User: The target is a DUF3783 domain-containing protein from Bacillota: MKKIIIYFGDQTDKQAVVEQVLNQLNADYRVLQDHELGQRVGTLLGLDGFTKTPDTTNTHHSIDLMLFEEAADEDILQLNTLLQAAGTEMKRKAMLTEHNRNWRFHDLLTEIEREHTYFQMVDAIRTLLVQSSELIIEDYTPASWSAYEKAFYQAYDCINKECSLEEISTAYHALSDAKNSYSETNKI
The starting minibinder is: FLERRERLDRLILDQSLEVQQLQRTGDRAALERAKALLQAYVDARAALIAAFGNFYPGGDSPLARRR

Predicted starting complex, target first:
Amino acid sequence: MKKIIIYFGDQTDKQAVVEQVLNQLNADYRVLQDHELGQRVGTLLGLDGFTKTPDTTNTHHSIDLMLFEEAADEDILQLNTLLQAAGTEMKRKAMLTEHNRNWRFHDLLTEIEREHTYFQMVDAIRTLLVQSSELIIEDYTPASWSAYEKAFYQAYDCINKECSLEEISTAYHALSDAKNSYSETNKI
Amino acid sequence: FLERRERLDRLILDQSLEVQQLQRTGDRAALERAKALLQAYVDARAALIAAFGNFYPGGDSPLARRR
């Protein structure tokens, strides 16, 4: 497991316990302060080709993040197990990529906030699509089933096409409404 | 782990479509087998998340392509 970058945001009450677990693992880690968030991810990791910028932007984000330069699945599993045993967690994790190594850390934190919202909605739609397996077509009128089926395919297509957050939100509500209306109006 | 999660996401999506399509065929044995496989994929994904936690793309996502 290579270097880890940690930002606690507003979750500073868990910092001591998280660091104890990392020290137990003899992990190479760095805790970022607000005044360091203007630096590029690659600079904070000490990667070749990155230099410290003169930017001393002092910004604050409410979210936490644990960024891994590189980690094996076994190391991530061990870390997560020890954090859980210690009664804590790091809710947001990311890996270093070809692209995000060039980002200022505060821009990465902003993107993680946007990704959280987006993928929560994707997960909500996935859950609704899975729940469709519980419906029994014979219990419902052909017209009500066809209306639900249309909403199902539209939501499926939206996830498959990786639509915008607005489009995903629209697809979620359309499918949810069709499912609820179908359940309430067509049971005999 | 990340590759397995992505594969399971795809499998869940595709299998949910297969279950939906099988509803109209009247083949209840095929439908029940497809629902069982879907549930197996859902359970496997849940176990991965419980073990490894939530990883975000960190800028390599549909949202980044829209900026």
């Amino acid at each position: 497991m290579k270097k880890i970058i940690i930002y606690f945001g507003d979750q500073t009450d868990k910092q001591a316990v998280v660091e104890q677990v990392l020290n137990q693992l003899n992990a190479d880690y760095r805790v970022l302060q607000d005044h360091e968030l203007g630096q590029r991810v690659g600079t904070l990791l000490g990667l070749d080709g990155f230099t410290k910028t003169p930017d001393t932007t002092n910004t604050h984000h409410s979210i936490d993040l644990m960024l891994f330069e590189e980690a094996a699945d076994e190391d991530i599993l061990q870390l997560n197990t020890l954090l859980q045993a210690a009664g804590t967690e790091m809710k947001r994790k990311a890996m270093l990529t070809e692209h995000n190594r060039n980002w200022r850390f505060h821009d990465l934190l902003t993107e993680i906030e946007r990704e959280h919202t987006y993928f929560q909605m994707v997960d909500a739609i996935r859950t609704l699509l899975v729940q469709s397996s519980e419906l029994i077509i014979e219990d419902y009128t052909p017209a009500s089933w066809s209306a639900y089926e249309k909403a199902f395919y539209q939501a499926y297509d939206c996830i498959n096409k990786e639509c915008s957050l607005e489009e995903i939100s629209t697809a979620y509500h359309a499918l949810s409404d069709a499912k609820n209306s179908y359940s309430e109006t067509n049971k005999i | 782990f990340l590759e397995r999660r992505e594969r399971l996401d795809r499998l869940i999506l595709d299998q949910s479509l297969e279950v939906q399509q099988l509803q109209r065929t009247g083949d209840r044995a095929a439908l029940e087998r497809a629902k069982a496989l879907l549930q197996a994929y859902v359970d496997a994904r849940a176990a991965l998340i419980a073990a490894f936690g939530n990883f975000y793309p960190g800028g390599d996502s549909p949202l980044a392509r829209r900026r």
Where do they meet?

Model: The binder's first helix lies along the target helices bearing R126 and Y156, its short strand pairs with target K93, and its tail passes target E115 and E162. All structures and outcomes here are computed, not measured. Residues I number up to 67 are the binder's, and higher ones are the target's.

User: What does I12L+F52K do?

Model: Predicted affinity falls. L12 still touches target R126. K52 forms a salt bridge with D73 but gives up the ring's contacts with I76 and L77, a hydrophobic loss that may explain the drop.

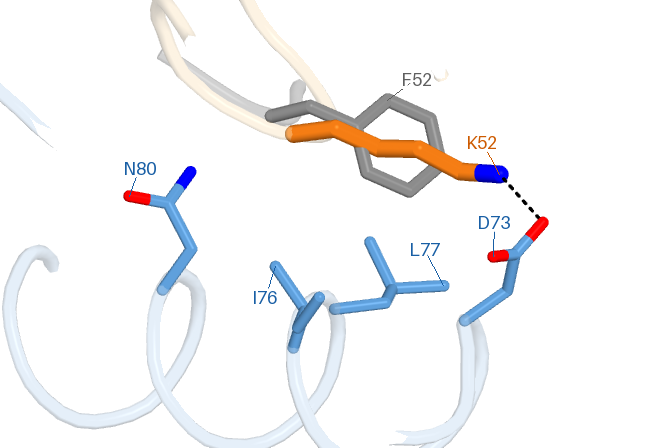
F52K beside target D73, I76, L77 and N80, with the old side chain gray, the new one orange and target residues blue. Only one of the repeated predictions is pictured each time, with dashes for its possible hydrogen bonds; the description keeps to bonds found in a majority of the models.

User: And L13N+L17I+N54Q+F55Y?

Model: This candidate lowers predicted affinity. Polar N13 trades contact with target N160 for a hydrogen bond to R126, and I17 adds F152. Q54 keeps the strand pairing, while Y55 loses A94. No single swap can be blamed.

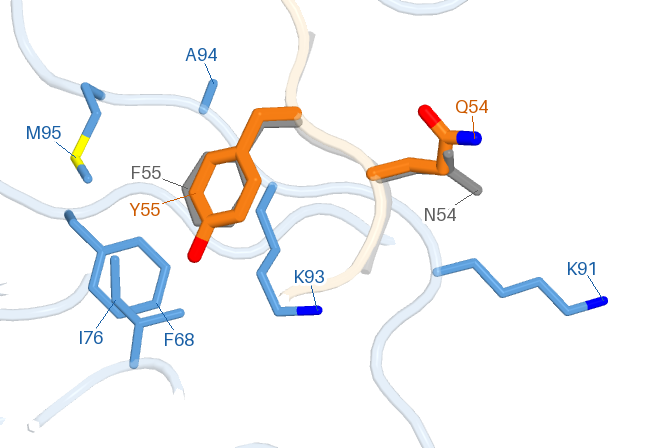
F55Y+N54Q near target F68, I76, K93, A94 and M95.

User: What about N54P alone?

Model: Predicted affinity holds steady. Proline, which has no amide hydrogen, loses the backbone hydrogen bond to target K93 and rests against K91 instead.

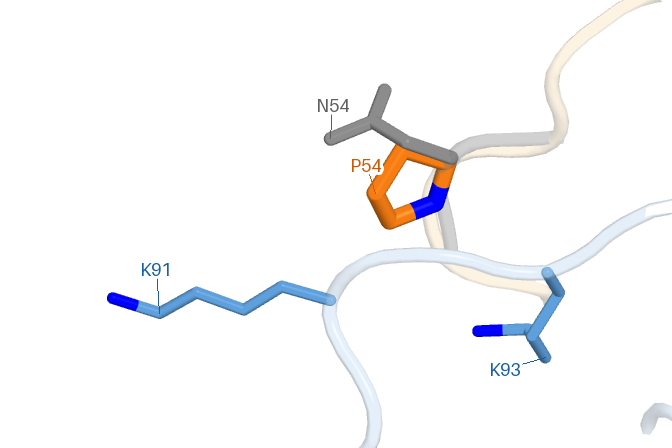
N54P beside target K91 and K93.

User: How does D9W+D14I+L63Y+R66Y fare?

Model: Predicted affinity falls, and the binder shifts. D9's salt bridge to target R126 disappears, as do the hydrogen bonds from D14 to Y156 and R66 to E162. Their replacements find no lasting partners, while Y63 leaves the Y118 area for I159 through E162. Losing those polar links may loosen the original placement.

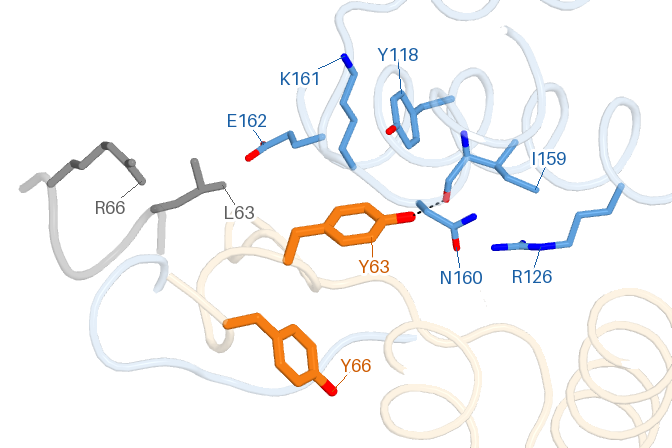
L63Y+R66Y near target Y118, I159, N160 and E162, with the old binder overlaid on the new pose.

User: What happens with S16L+Q23V+A50N+R67Y?

Model: There is little change in predicted affinity. L16 adds target V130, and V23 exchanges a hydrogen bond to L135's backbone for contact with I137. N50 keeps its backbone bonds, and position 67 stays unengaged. Gains and losses may cancel.

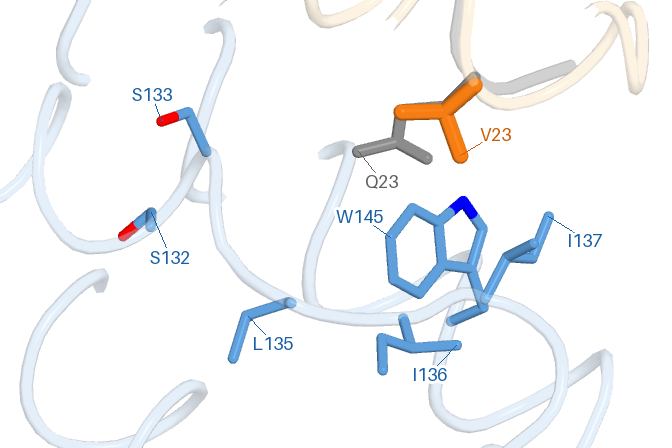
Q23V among target L135, I137 and W145.

User: And F1M?

Model: Predicted affinity rises, making this the best design so far. F1 hydrogen-bonds to target D73 through its backbone, whereas the more flexible methionine lies against that residue. This small difference doesn't clearly explain the gain.

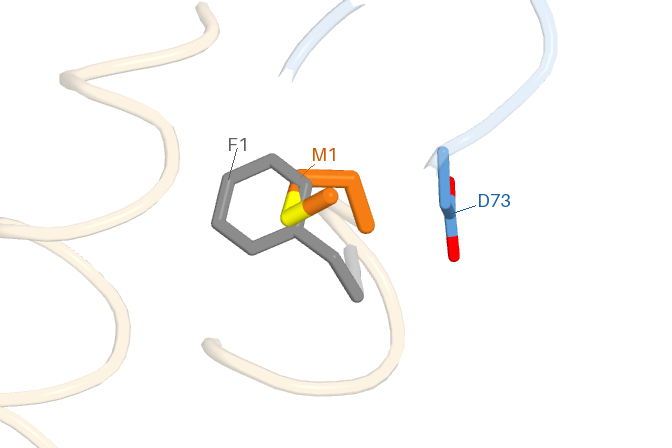
F1M beside target D73.

User: With M1 carried forward, what does R4E+R24A+N54R+D60R do?

Model: Predicted affinity stays about level. A24 loses the salt bridge to target E149, while R54 gains one to D123, perhaps compensating. E4 gives up a faint contact with D73, and R60 leaves T97 to graze E115.

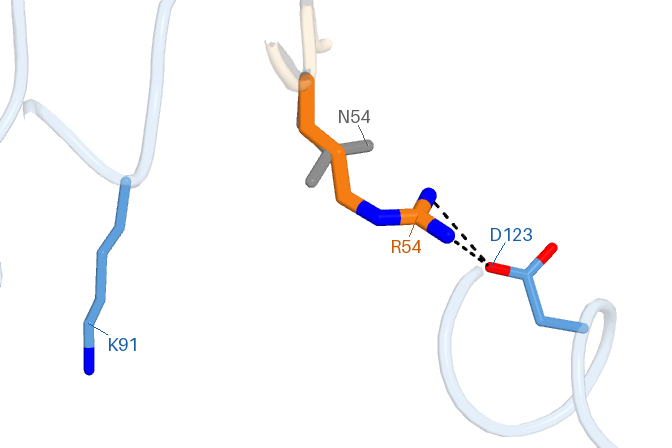
N54R with target K91 and D123.

User: What about F55M+G58A?

Model: The pair leaves predicted affinity essentially unchanged. M55 stays on the target strand from K93 to M95 but lacks the ring's reach to F68 and I76. A58 preserves glycine's backbone bonds to N100 and E115, so a methyl group seems to fit.

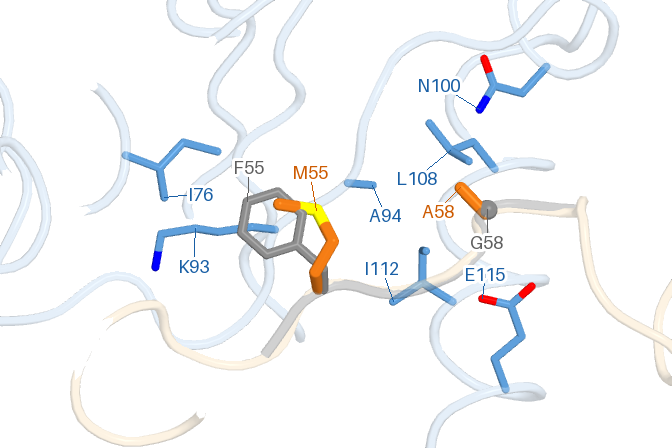
F55M+G58A near target I76, K93, A94, N100 and E115.

User: And R4Y+D9L+I12M+A51G?

Model: Predicted affinity falls. L9 still touches target R126 but cannot pair with its charge, and M12 moves from R126 to V130. Y4 has no stable partner, and G51 keeps the backbone bond to N80. A poorer hold on R126 is a plausible cause.

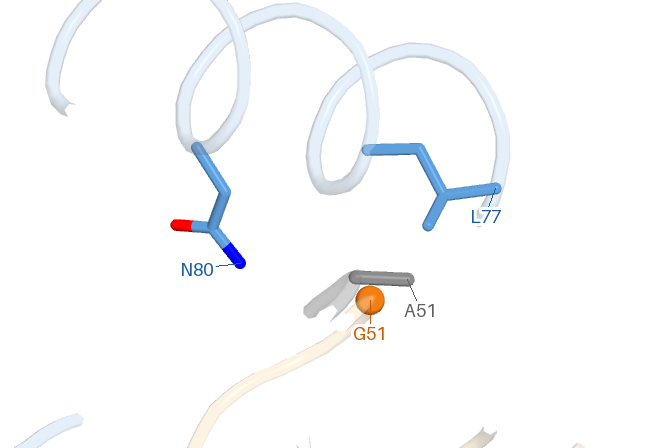
A51G beside target L77 and N80.

User: How does F55H+G58N+D60N+R67M compare?

Model: Its predicted affinity is lower. The more polar H55 retains only target K93, and N58 touches A94 but loses the backbone bonds to N100 and E115. N60 releases T97, while M67 meets W103. The strand and adjoining loop probably sit less well.

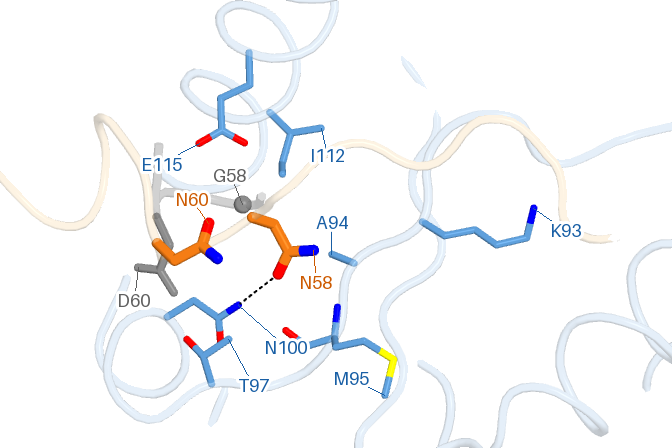
G58N+D60N near target A94, T97, N100 and E115.

User: What does L17E+F55Y give?

Model: About the same predicted affinity. E17 stays against target Y153 and Y156, adding a hydrogen bond to Y153. Y55 keeps I76 and K93 but loses F68, A94 and M95. Tyrosine thus seems tolerable here, although the earlier candidate containing it fares worse.

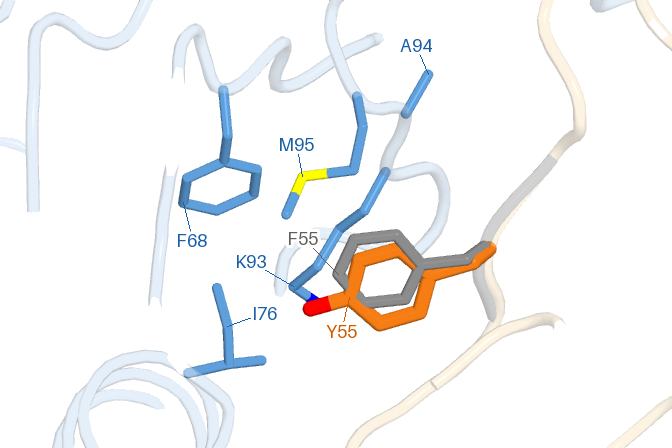
F55Y among target F68, I76, K93, A94 and M95.

User: And L13A+L31R+F55M+G58A?

Model: Predicted affinity rises, and this becomes the best design so far. A13 keeps target Y156 while shedding I159 and N160, and R31 forms a salt bridge with E138 where leucine had no partner. M55 again follows the target strand, and A58 bonds to E115. Since F55M+G58A alone is neutral, the gain probably involves L13A, L31R or both.

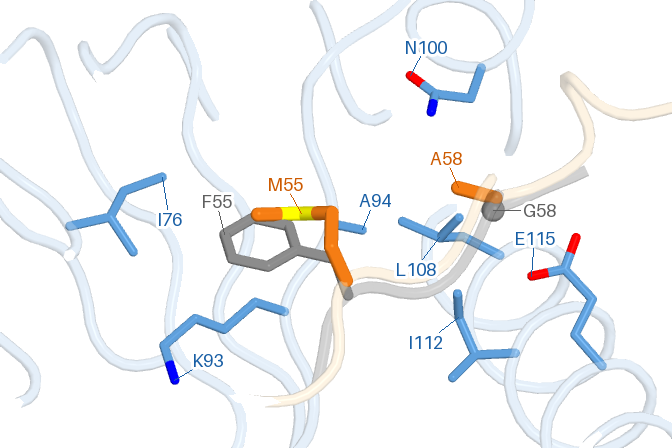
F55M+G58A beside target K93, A94, N100 and E115.

User: Building on that, what about R10N+S16E+R45P+A58Y?

Model: Predicted affinity falls sharply. P45 loses the salt bridge to target D123 and may distort the binder's second helix. Bulky Y58 replaces a backbone bond to E115 with contacts around I112, H116 and F119. E16 adds V130, and position 10 remains unengaged. Proline is a reasonable suspect, but its effect isn't isolated.

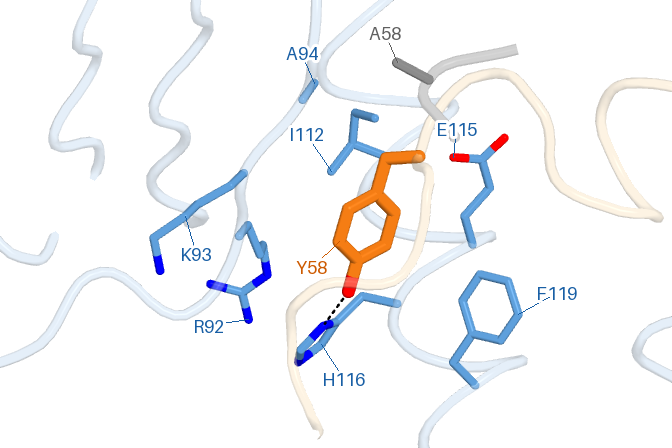
A58Y among target A94, I112, E115, H116 and F119.

User: What does R4Q do by itself?

Model: Predicted affinity hardly moves. In the best design so far, R4 forms a salt bridge with target D73. Glutamine loses it, suggesting that this pairing contributes little.

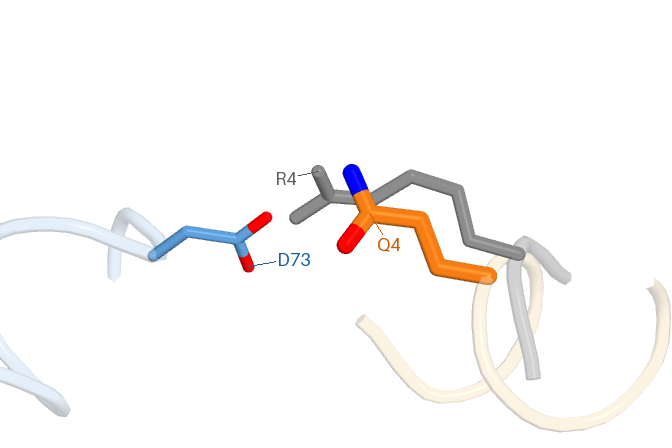
R4Q beside target D73.

User: And F52Y+R66K?

Model: Predicted affinity remains similar. Y52 keeps an aromatic ring against target D73, I76 and L77, adding a backbone bond to K93. K66 loses a backbone bond to R114 but keeps a positive charge by E162. Both swaps largely conserve the chemistry.

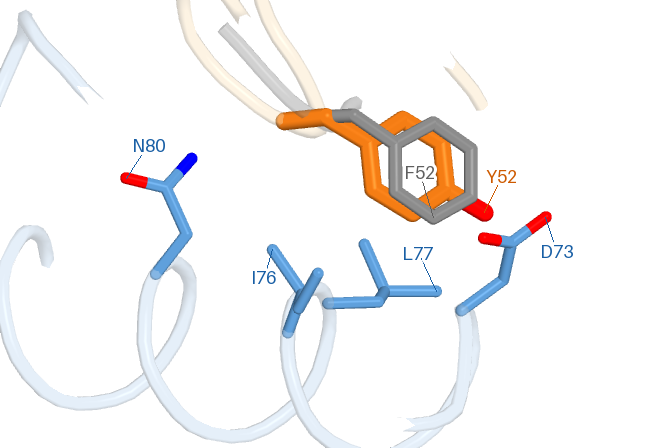
F52Y near target D73, I76, L77 and N80.

User: How about Q20L+S61G?

Model: This candidate raises predicted affinity. L20 gives up a hydrogen bond to target Y148 and contact with Y153, nestling among W145, Y148, E149 and F152. G61 brushes E115, where serine had no lasting contact. Leucine plausibly suits that aromatic patch, though the swaps aren't separated. Meanwhile, R31's salt bridge to E138 disappears.

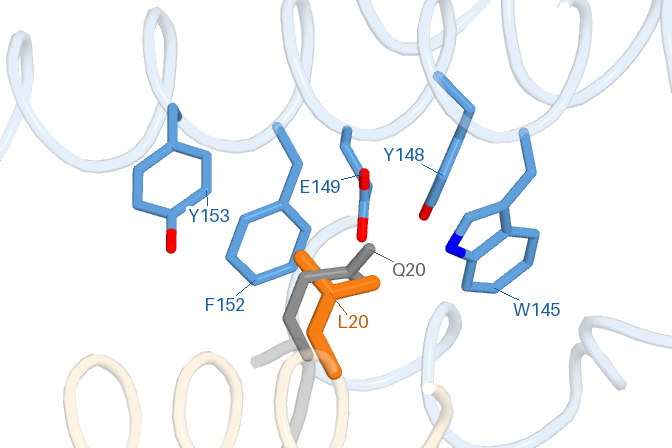
Q20L among target W145, Y148, E149, F152 and Y153.

User: Which design is best overall?

Model: That last candidate, carrying F1M+L13A+Q20L+L31R+F55M+G58A+S61G. Its predicted affinity is far above the start's, and its interface is confidently modelled. Its sequence is: MLERRERLDRLIADQSLEVLQLQRTGDRAARERAKALLQAYVDARAALIAAFGNMYPAGDGPLARRR

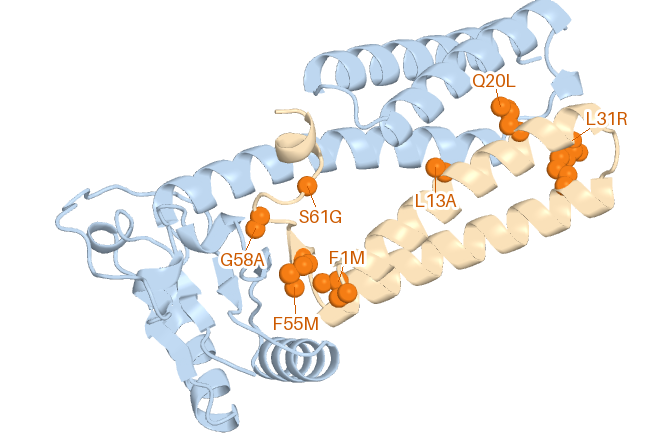
The final complex, with the target pale blue, the binder pale orange and side chains that differ from the start as orange spheres.

User: What does this target want from a binder?

Model: Along the binder's helices, the predictions favor leucine at 20 against the target's aromatic patch, acidic D9 opposite R126, basic R45 opposite D123, and an aromatic ring at 52 over I76 and L77. Alanine suffices at 13, and methionine is favored over phenylalanine at 1.

In the strand and loop, they favor keeping Y56 paired with target K93, phenylalanine, methionine or tyrosine at 55, and glycine or alanine at 58, whose backbone bonds to E115.

They argue against hydrophobic replacements for D9, proline at 45, lysine at 52, histidine at 55 and larger residues at 58. Each of those warnings is an inference from swaps made in groups.